# A minibinder for an OmpR/PhoB-type domain

A leucine on one of the target's helices lies in the middle of this site, within reach of both of the binder's interface helices. The target is an OmpR/PhoB-type domain-containing protein from the Erythrobacter/Porphyrobacter group, and the binder has 88 residues. All structures and binding outcomes here are computed predictions, not measurements.

Target sequence: MNAVLHPDHFSACDVTGPRFREAGDVTLDLFHRDGRVDDRWLGLHPREFALLWRLAQQPGALLTEAQLLAEAWGLPSDTICQSVAACVLRIGVKLDAVGLASLIGTHAEGGYVLVVPAPTDLSGGAGAAGAG

Starting binder: SLEEKREFLRRAFYEMAKSPENYGFLYQYDPRLGRYVPATDEQKEREIDLVARFAQRNGISLEELAEIRAEAAGPEHAEDFRRYARAQ

The predicted pose of the binder on its target:
Amino acid sequence: MNAVLHPDHFSACDVTGPRFREAGDVTLDLFHRDGRVDDRWLGLHPREFALLWRLAQQPGALLTEAQLLAEAWGLPSDTICQSVAACVLRIGVKLDAVGLASLIGTHAEGGYVLVVPAPTDLSGGAGAAGAG
Amino acid sequence: SLEEKREFLRRAFYEMAKSPENYGFLYQYDPRLGRYVPATDEQKEREIDLVARFAQRNGISLEELAEIRAEAAGPEHAEDFRRYARAQ
């Protein structure tokens, strides 16, 4: 006799969570802990990656510094030796180098949002009559 | 708005200066190795130049950056940062 065929690993992605996450034109890769635009890696610091990963979980949602400290970095909300704003600044510089400086929106009172580009960025000769 | 961008940049830079461990140019992440390696002097200069260009495009002069660093570091170090900025 032989062993009964067993489904190995569910193909169901909801069990393992996503490996990739899109942040506009950036492809975030959880395995490499970095972001890529075309064939170029951004060279994100692990904290920069984690912050961008969290923002991309809820595109368009305004997240506070306390939320990002806790949810992206696992740090207490009153942490002072690790700066979300400084991290966003460094991400912004790397994004600016590839023409994506507007990807992270900032709020003067410490909120951050991933600004989603136009929904369908396909070269769809499919005649996406982008009326706006 | 432009004023909101400037306010964010001032705050972000202040927080960088208060916590030097957030200064990415001291160490650079190597994704192939999965760890930080020490930044070379060339990488530090490149990082400083990129941040300076970014701040200047948004209306934050080197002199303003020096004042922010001086405030973050405290009065004992303030003149060192102002002197550095004048030398640039």
């Amino acid at each position: 006799m032989n062993a009964v065929l067993h489904p190995d690993h569910f193909s169901a992605c909801d069990v393992t969570g996503p490996r990739f996450r899109e942040a506009g034109d950036v492809t975030l890769d959880l395995f490499h802990r970095d972001g890529r635009v075309d064939d170029r890696w951004l060279g994100l610091h692990p904290r920069e990656f984690a912050l961008l990963w969290r923002l991309a979980q809820q595109p368009g949602a305004l997240l506070t510094e306390a939320q990002l400290l806790a949810e992206a970095w696992g740090l207490p909300s009153d942490t002072i030796c690790q700066s979300v704003a400084a991290c966003v600044l460094r991400i912004g510089v790397k994004l600016d180098a590839v023409g994506l400086a507007s990807l992270i929106g900032t709020h003067a009172e410490g909120g951050y949002v991933l600004v989603v580009p136009a929904p369908t960025d396909l070269s769809g000769g499919a005649g996406a009559a982008g009326a706006g | 708005s432009l004023e909101e961008k400037r306010e964010f940049l001032r705050r972000a830079f202040y927080e960088m200066a208060k916590s030097p461990e957030n200064y990415g140019f001291l160490y650079q992440y190597d994704p192939r190795l999965g760890r930080y390696v020490p930044a070379t002097d060339e990488q530090k200069e490149r990082e400083i130049d990129l941040v300076a260009r970014f701040a200047q495009r948004n209306g934050i002069s080197l002199e303003e950056l020096a004042e922010i660093r001086a405030e973050a570091a405290g009065p004992e170090h303030a003149e060192d940062f102002r002197r550095y900025a004048r030398a640039q």

That leucine, target L89, initially touches binder A12 and M16 on helix 1 and F54 on helix 2. Each step makes one or two substitutions in the reference, the best design so far, and is compared with it.

## Helix 1 and its neighbours

Step 1 makes A12I in helix 1, where the alanine rests against target A85 and L89. Computed binding goes down, and the starting design remains the reference. I12 keeps only L89, the binder shifts, and its F8 leaves target A85 and T106. A side chain that branches next to the backbone may fit poorly here.

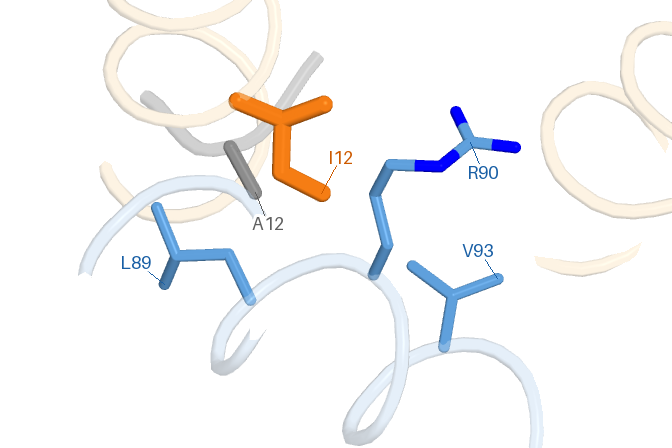
A12I near target L89, R90 and V93, with the old binder overlaid on the new pose, the old side chain gray, the new one orange and target residues blue. In every panel, a dashed line is a polar contact in that particular model; the text counts only contacts that most of the models share.

Step 2 pairs R11H in helix 1 with V51N in helix 2. The original residues only graze target E65 and V93, respectively. The pair lowers computed binding. H11 has no lasting contact, N51 still grazes V93, and the shifted binder's F8 loses target T106 and Y112. Removing a positive charge near E65 may contribute, but the substitutions cannot be separated.

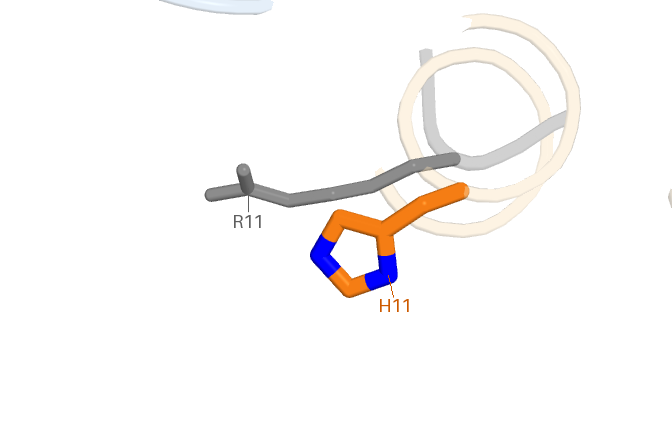
R11H, with the old binder overlaid on the new pose and no target residue near enough to draw.

In step 3, E15F replaces a helix 1 glutamate that hydrogen-bonds to target S83 but sits near the like charge of target E65. Computed binding falls sharply, and the binder can no longer be placed reliably. Phenylalanine cannot make that hydrogen bond, and this loss or its bulk probably outweighs any relief from repulsion.

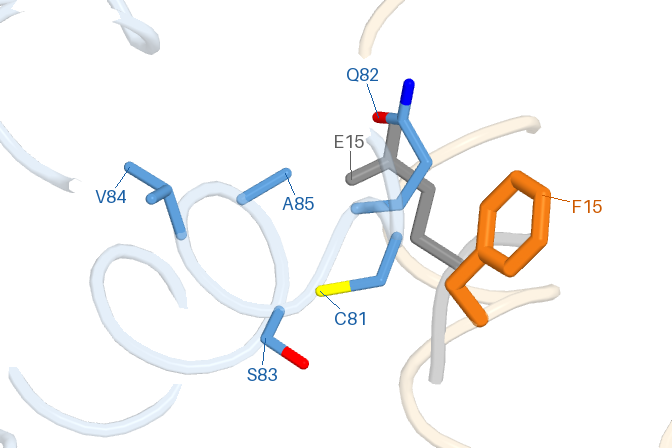
E15F beside target C81, Q82, S83, V84 and A85.

Step 4 combines L9F in helix 1 with E47R in helix 2, at positions that lightly brush target L89 and R90, respectively. A large drop in computed binding follows, with no dependable pose. The ring may crowd the interface, or the new arginine may repel R90.

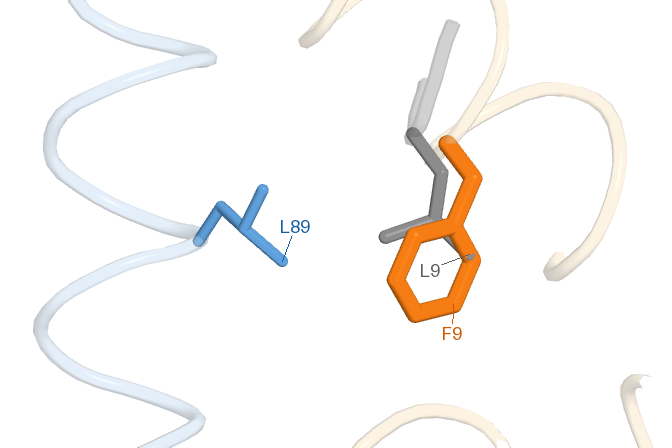
L9F beside target L89.

Step 5 makes M16I and N22T. Binder M16 lies against target L89 and R90, while N22, in the following loop, touches target S83. Computed binding goes far down and the pose becomes uncertain. Both replacements branch close to the backbone and may lack the reach of the originals, though either could be responsible.

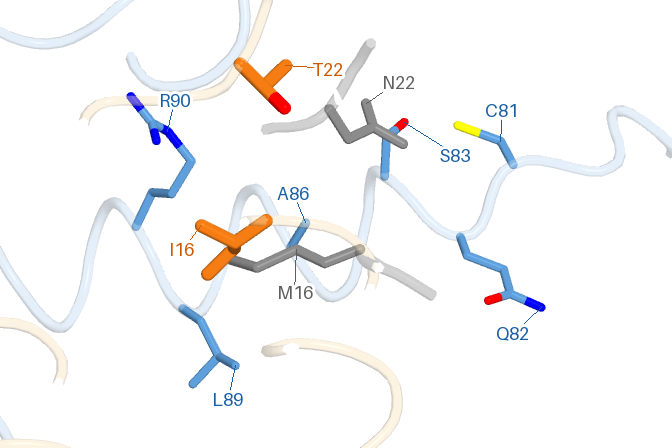
M16I and N22T near target S83, A86, L89 and R90.

## The aromatic residues and their surroundings

Step 6 tries A12E with F54Y. Binder A12 touches target A85 and L89, and F54 covers target L89, V93 and D96. Computed binding holds about level, and the reference is kept. E12 retains L89, Y54 retains V93 and D96, and the binder shifts: its F8 loses target T106 and Y112, while its Y29 hydrogen-bonds to target R33. New contacts may offset lost ones. At least alongside Y54, position 12 can accept a larger residue.

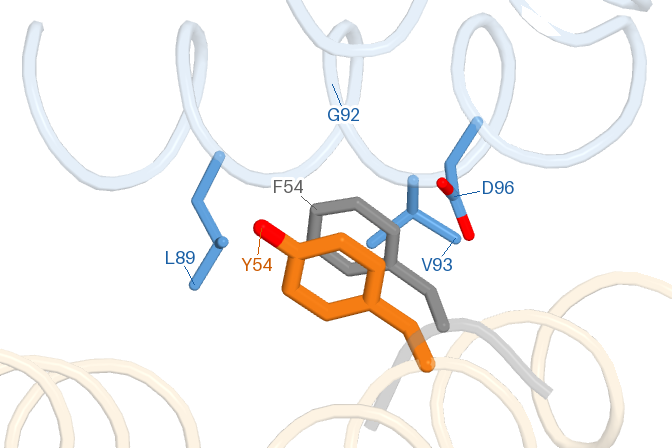
F54Y near target L89, G92, V93 and D96, with the old binder overlaid on the new pose.

Step 7 brings together G24Y, at a loop glycine that skims target R90, and Y29F, at a strand 1 tyrosine with no consistent partner. Computed binding declines. Y24 touches target R47 and makes a backbone hydrogen bond to target H45, and F29 meets target F31, H32 and R33. However, binder E4, F8 and E15 each lose packing as the pose moves, suggesting that the new patch comes at the expense of helix 1.

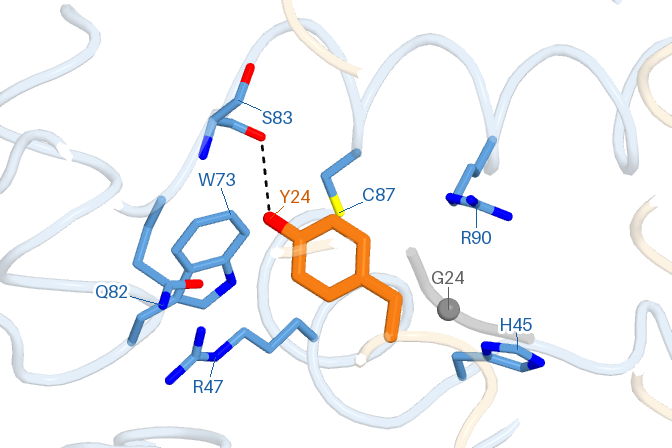
G24Y near target H45, R47 and R90, with the old binder overlaid on the new pose.

Step 8 is F8L alone. This helix 1 ring nestles among target A85, V88, T106 and Y112. Computed binding drops steeply, leaving no trustworthy pose. Leucine is also hydrophobic, but probably lacks the broad, flat surface needed to span this patch between the target's helix and strands.

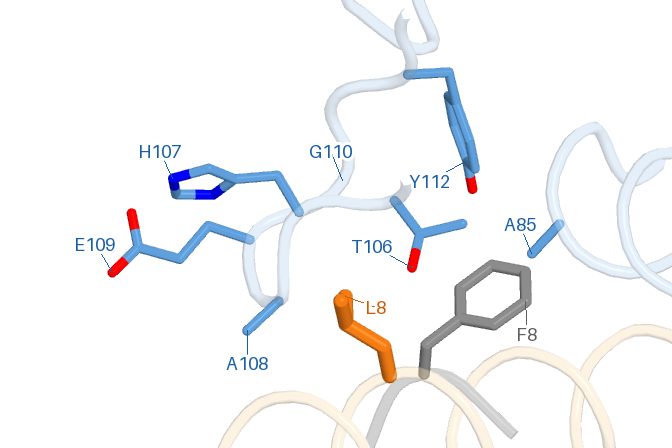
F8L overlaid on the earlier pose, near target A85, T106 and Y112.

Step 9 joins A12V, facing target A85 and L89, with Y29I, at the unengaged strand position. Computed binding is much lower, and the placement is unreliable. Valine branches next to the backbone, as isoleucine does and glutamate does not, which would fit the earlier results at position 12. Y29I could also be the cause.

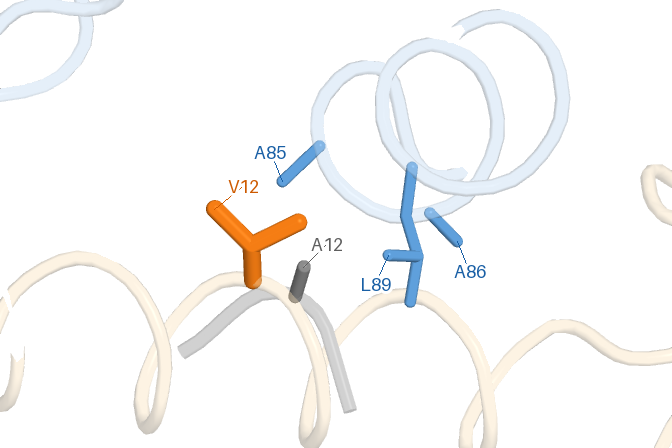
A12V overlaid on the earlier pose, near target A85, A86 and L89.

Step 10 makes S19H, at a loop serine with no stable target contact, and L50F, at a helix 2 leucine just reaching target V93. Together they send computed binding far down. No clear pose emerges, so contacts cannot say whether either larger side chain is at fault.

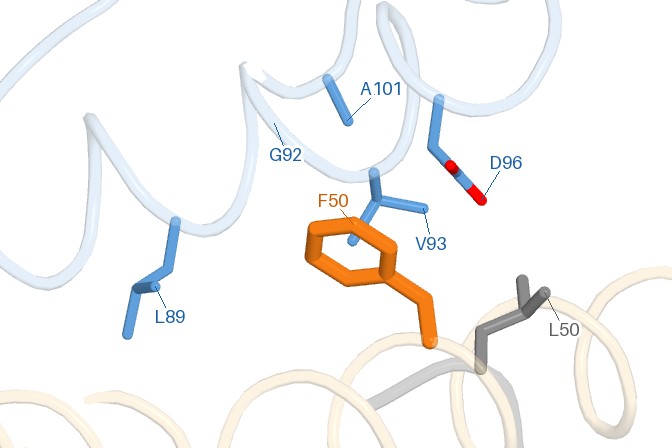
L50F near target L89, V93 and D96.

## The loop and the rim of the site

Step 11 introduces Y23G in the loop and V51T in helix 2. The tyrosine makes only glancing contact with target R90, as the valine does with target V93. Computed binding goes up, and both substitutions enter the reference. The G23 backbone hydrogen-bonds to R90, while T51 stays at the edge of V93. Glycine's flexibility may let the loop turn its backbone toward the arginine, although neither substitution is tested alone.

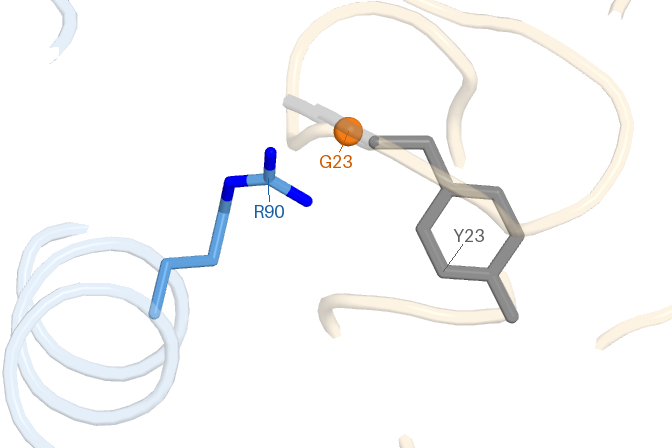
Y23G beside target R90.

Step 12 makes S19N in the loop and N58Q in helix 2, where neither original residue holds a target contact. Computed binding rises, and the pair is carried forward. N19 now rests against target C81, while Q58 has no consistent partner. Asparagine's longer reach may help secure the loop, but a contribution from Q58 cannot be excluded.

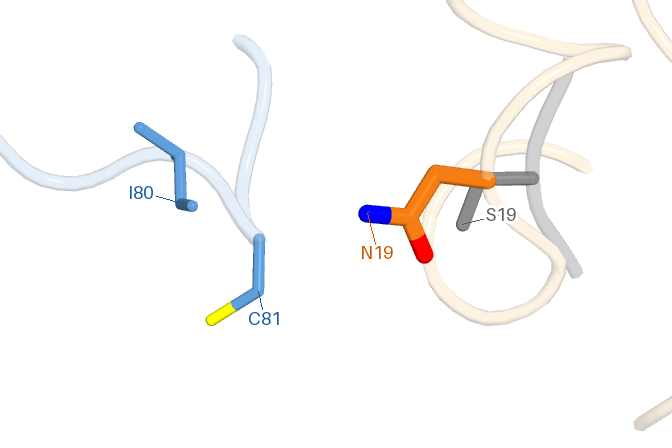
S19N beside target I80 and C81.

In step 13, K5M replaces a helix 1 lysine that brushes target S102. This raises computed binding, and M5 joins the reference. The methionine itself only grazes target T106, but binder E4, F8 and R11 gain packing on target H107, L89 and A85, respectively. Target R90 meanwhile loses its contact with binder M16 and a salt bridge with binder E47. The benefit may be indirect, with an uncharged side chain letting this end of the helix settle closer.

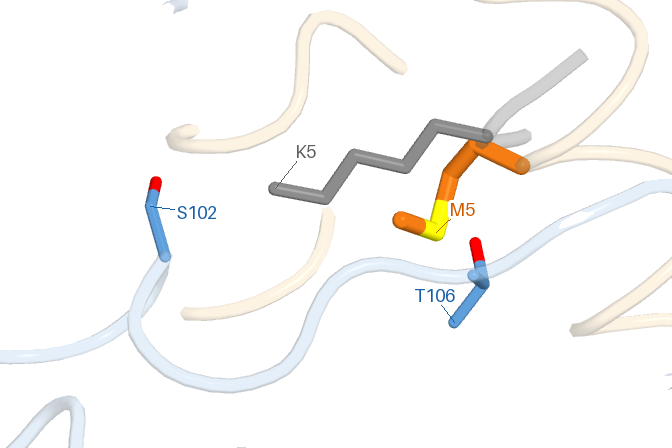
K5M beside target S102 and T106.

## The patch beside target Y112

Step 14 makes F8M, replacing a ring that now touches target A85, V88, L89, T106 and Y112. Computed binding goes down heavily, so the step 13 design stays the reference. M8 holds only T106 and Y112, and binder R11 loses A85. A flexible chain apparently cannot bridge the target's helix and strands as the ring does.

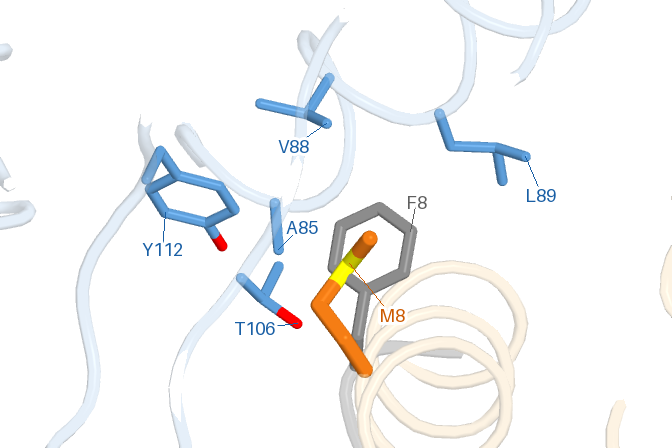
F8M among target A85, V88, L89, T106 and Y112.

Step 15 replaces the same ring through F8L and adds R53V, at a helix 2 arginine on the fringe of target D96. The fall in computed binding is large. Neither new residue keeps a target contact, the pose moves, and binder R11 loses its salt bridge to target E65. Given step 8, losing the ring is probably enough to explain this.

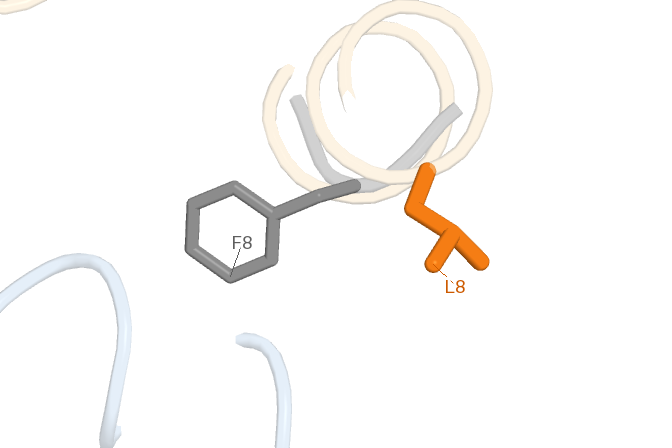
F8L, with the old binder overlaid on the new pose and no target residue near enough to draw.

## Helix 2 and the surface around target V93

Step 16 tests L50F by itself, at the leucine that skims target V93. Computed binding sinks far below the reference. F50 does settle against V93, and binder M16 and E47 regain target R90, but the packing that binder E4, F8 and R11 gained in step 13 disappears. The added bulk may tip helix 1 away from its favoured fit, so a closer local contact need not help the whole interface.

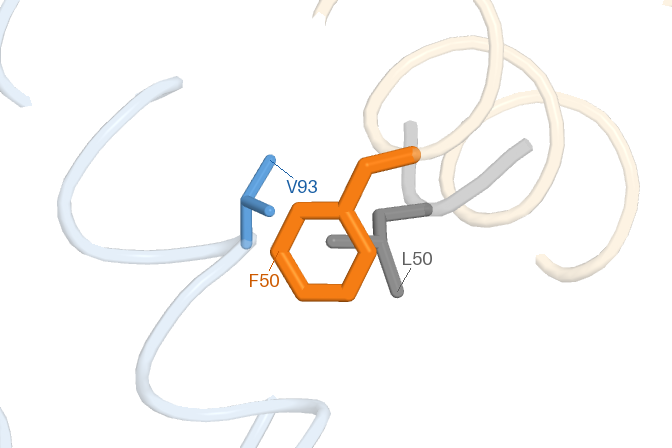
L50F beside target V93.

Step 17 couples E21Q, at a loop residue lightly touching target Q82, with F54L. Binder F54 now spreads over target L89, G92, V93, D96 and A101. Computed binding goes down sharply, with no reliable placement. Leucine probably covers too little of this surface, although E21Q also removes a charge.

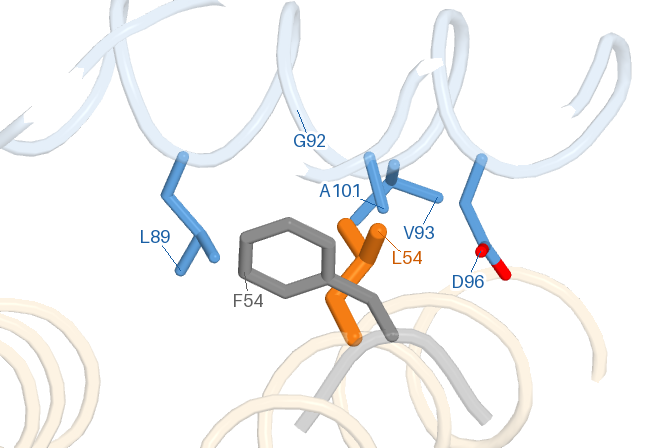
F54L overlaid on the earlier pose, near target L89, G92, V93, D96 and A101.

Step 18 pairs F54L, on that same surface, with Y36E in strand 2, where the tyrosine touches target H45 and hydrogen-bonds to target R90. The result is a large loss of computed binding and an uncertain pose. F54L is the common suspect in steps 17 and 18, but it is never isolated, and losing the Y36 ring may matter too.

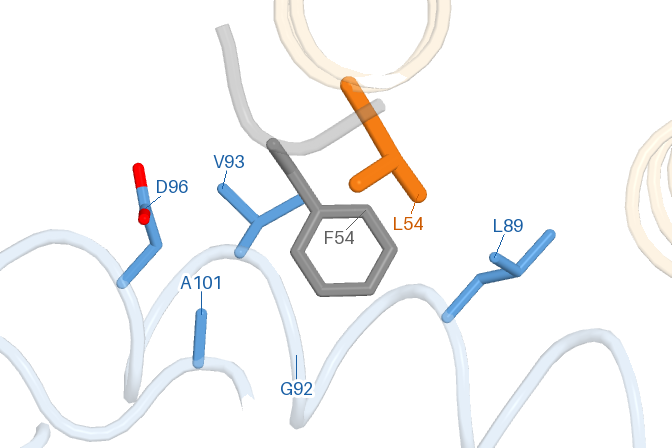
F54L near target L89, G92, V93, D96 and A101.

## The whole interface

The best design comes from step 13 and carries K5M, S19N, Y23G, V51T and N58Q. Its computed binding is far above that of the start, and its interface is predicted with confidence.

Final binder: SLEEMREFLRRAFYEMAKNPENGGFLYQYDPRLGRYVPATDEQKEREIDLTARFAQRQGISLEELAEIRAEAAGPEHAEDFRRYARAQ

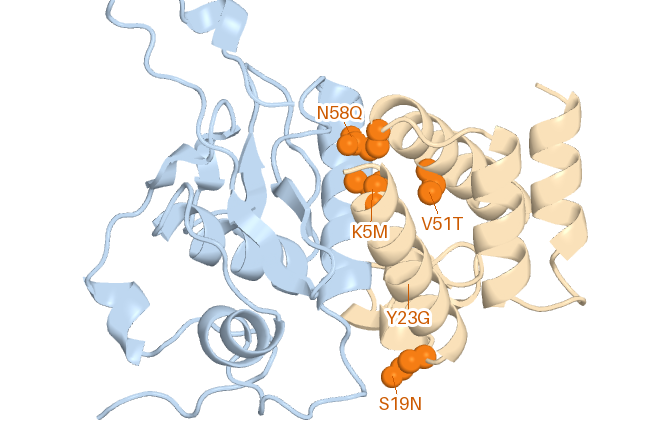
The final complex, with the target pale blue, the binder pale orange and side chains that differ from the start as orange spheres.

The predictions favour an aromatic ring on each side of target L89. The evidence is strongest for binder F8, which reaches from the target helix to T106 and Y112 and is poorly replaced by leucine or methionine. Binder F54 covers target G92 and V93. In paired substitutions, tyrosine appears tolerable there, while leucine does not. Between the rings, binder A12, F13 and M16 give L89 a hydrophobic cover.

Around this core, the predictions favour polar partners. Binder R11 and R57 form salt bridges with target E65 and D96, while binder E15 and Y36 hydrogen-bond to target S83 and R90. In the final model, the amide residues at binder positions 19, 22 and 58 hydrogen-bond to the backbone of target C81, S83 and A101, respectively.

Every predicted gain comes from positions that previously made little or no contact, with methionine favoured at binder position 5 and, as parts of pairs, glycine at 23 and asparagine at 19. The predictions argue against removing either central ring, against phenylalanine at binder positions 15 or 50, and against isoleucine, and possibly valine, at 12.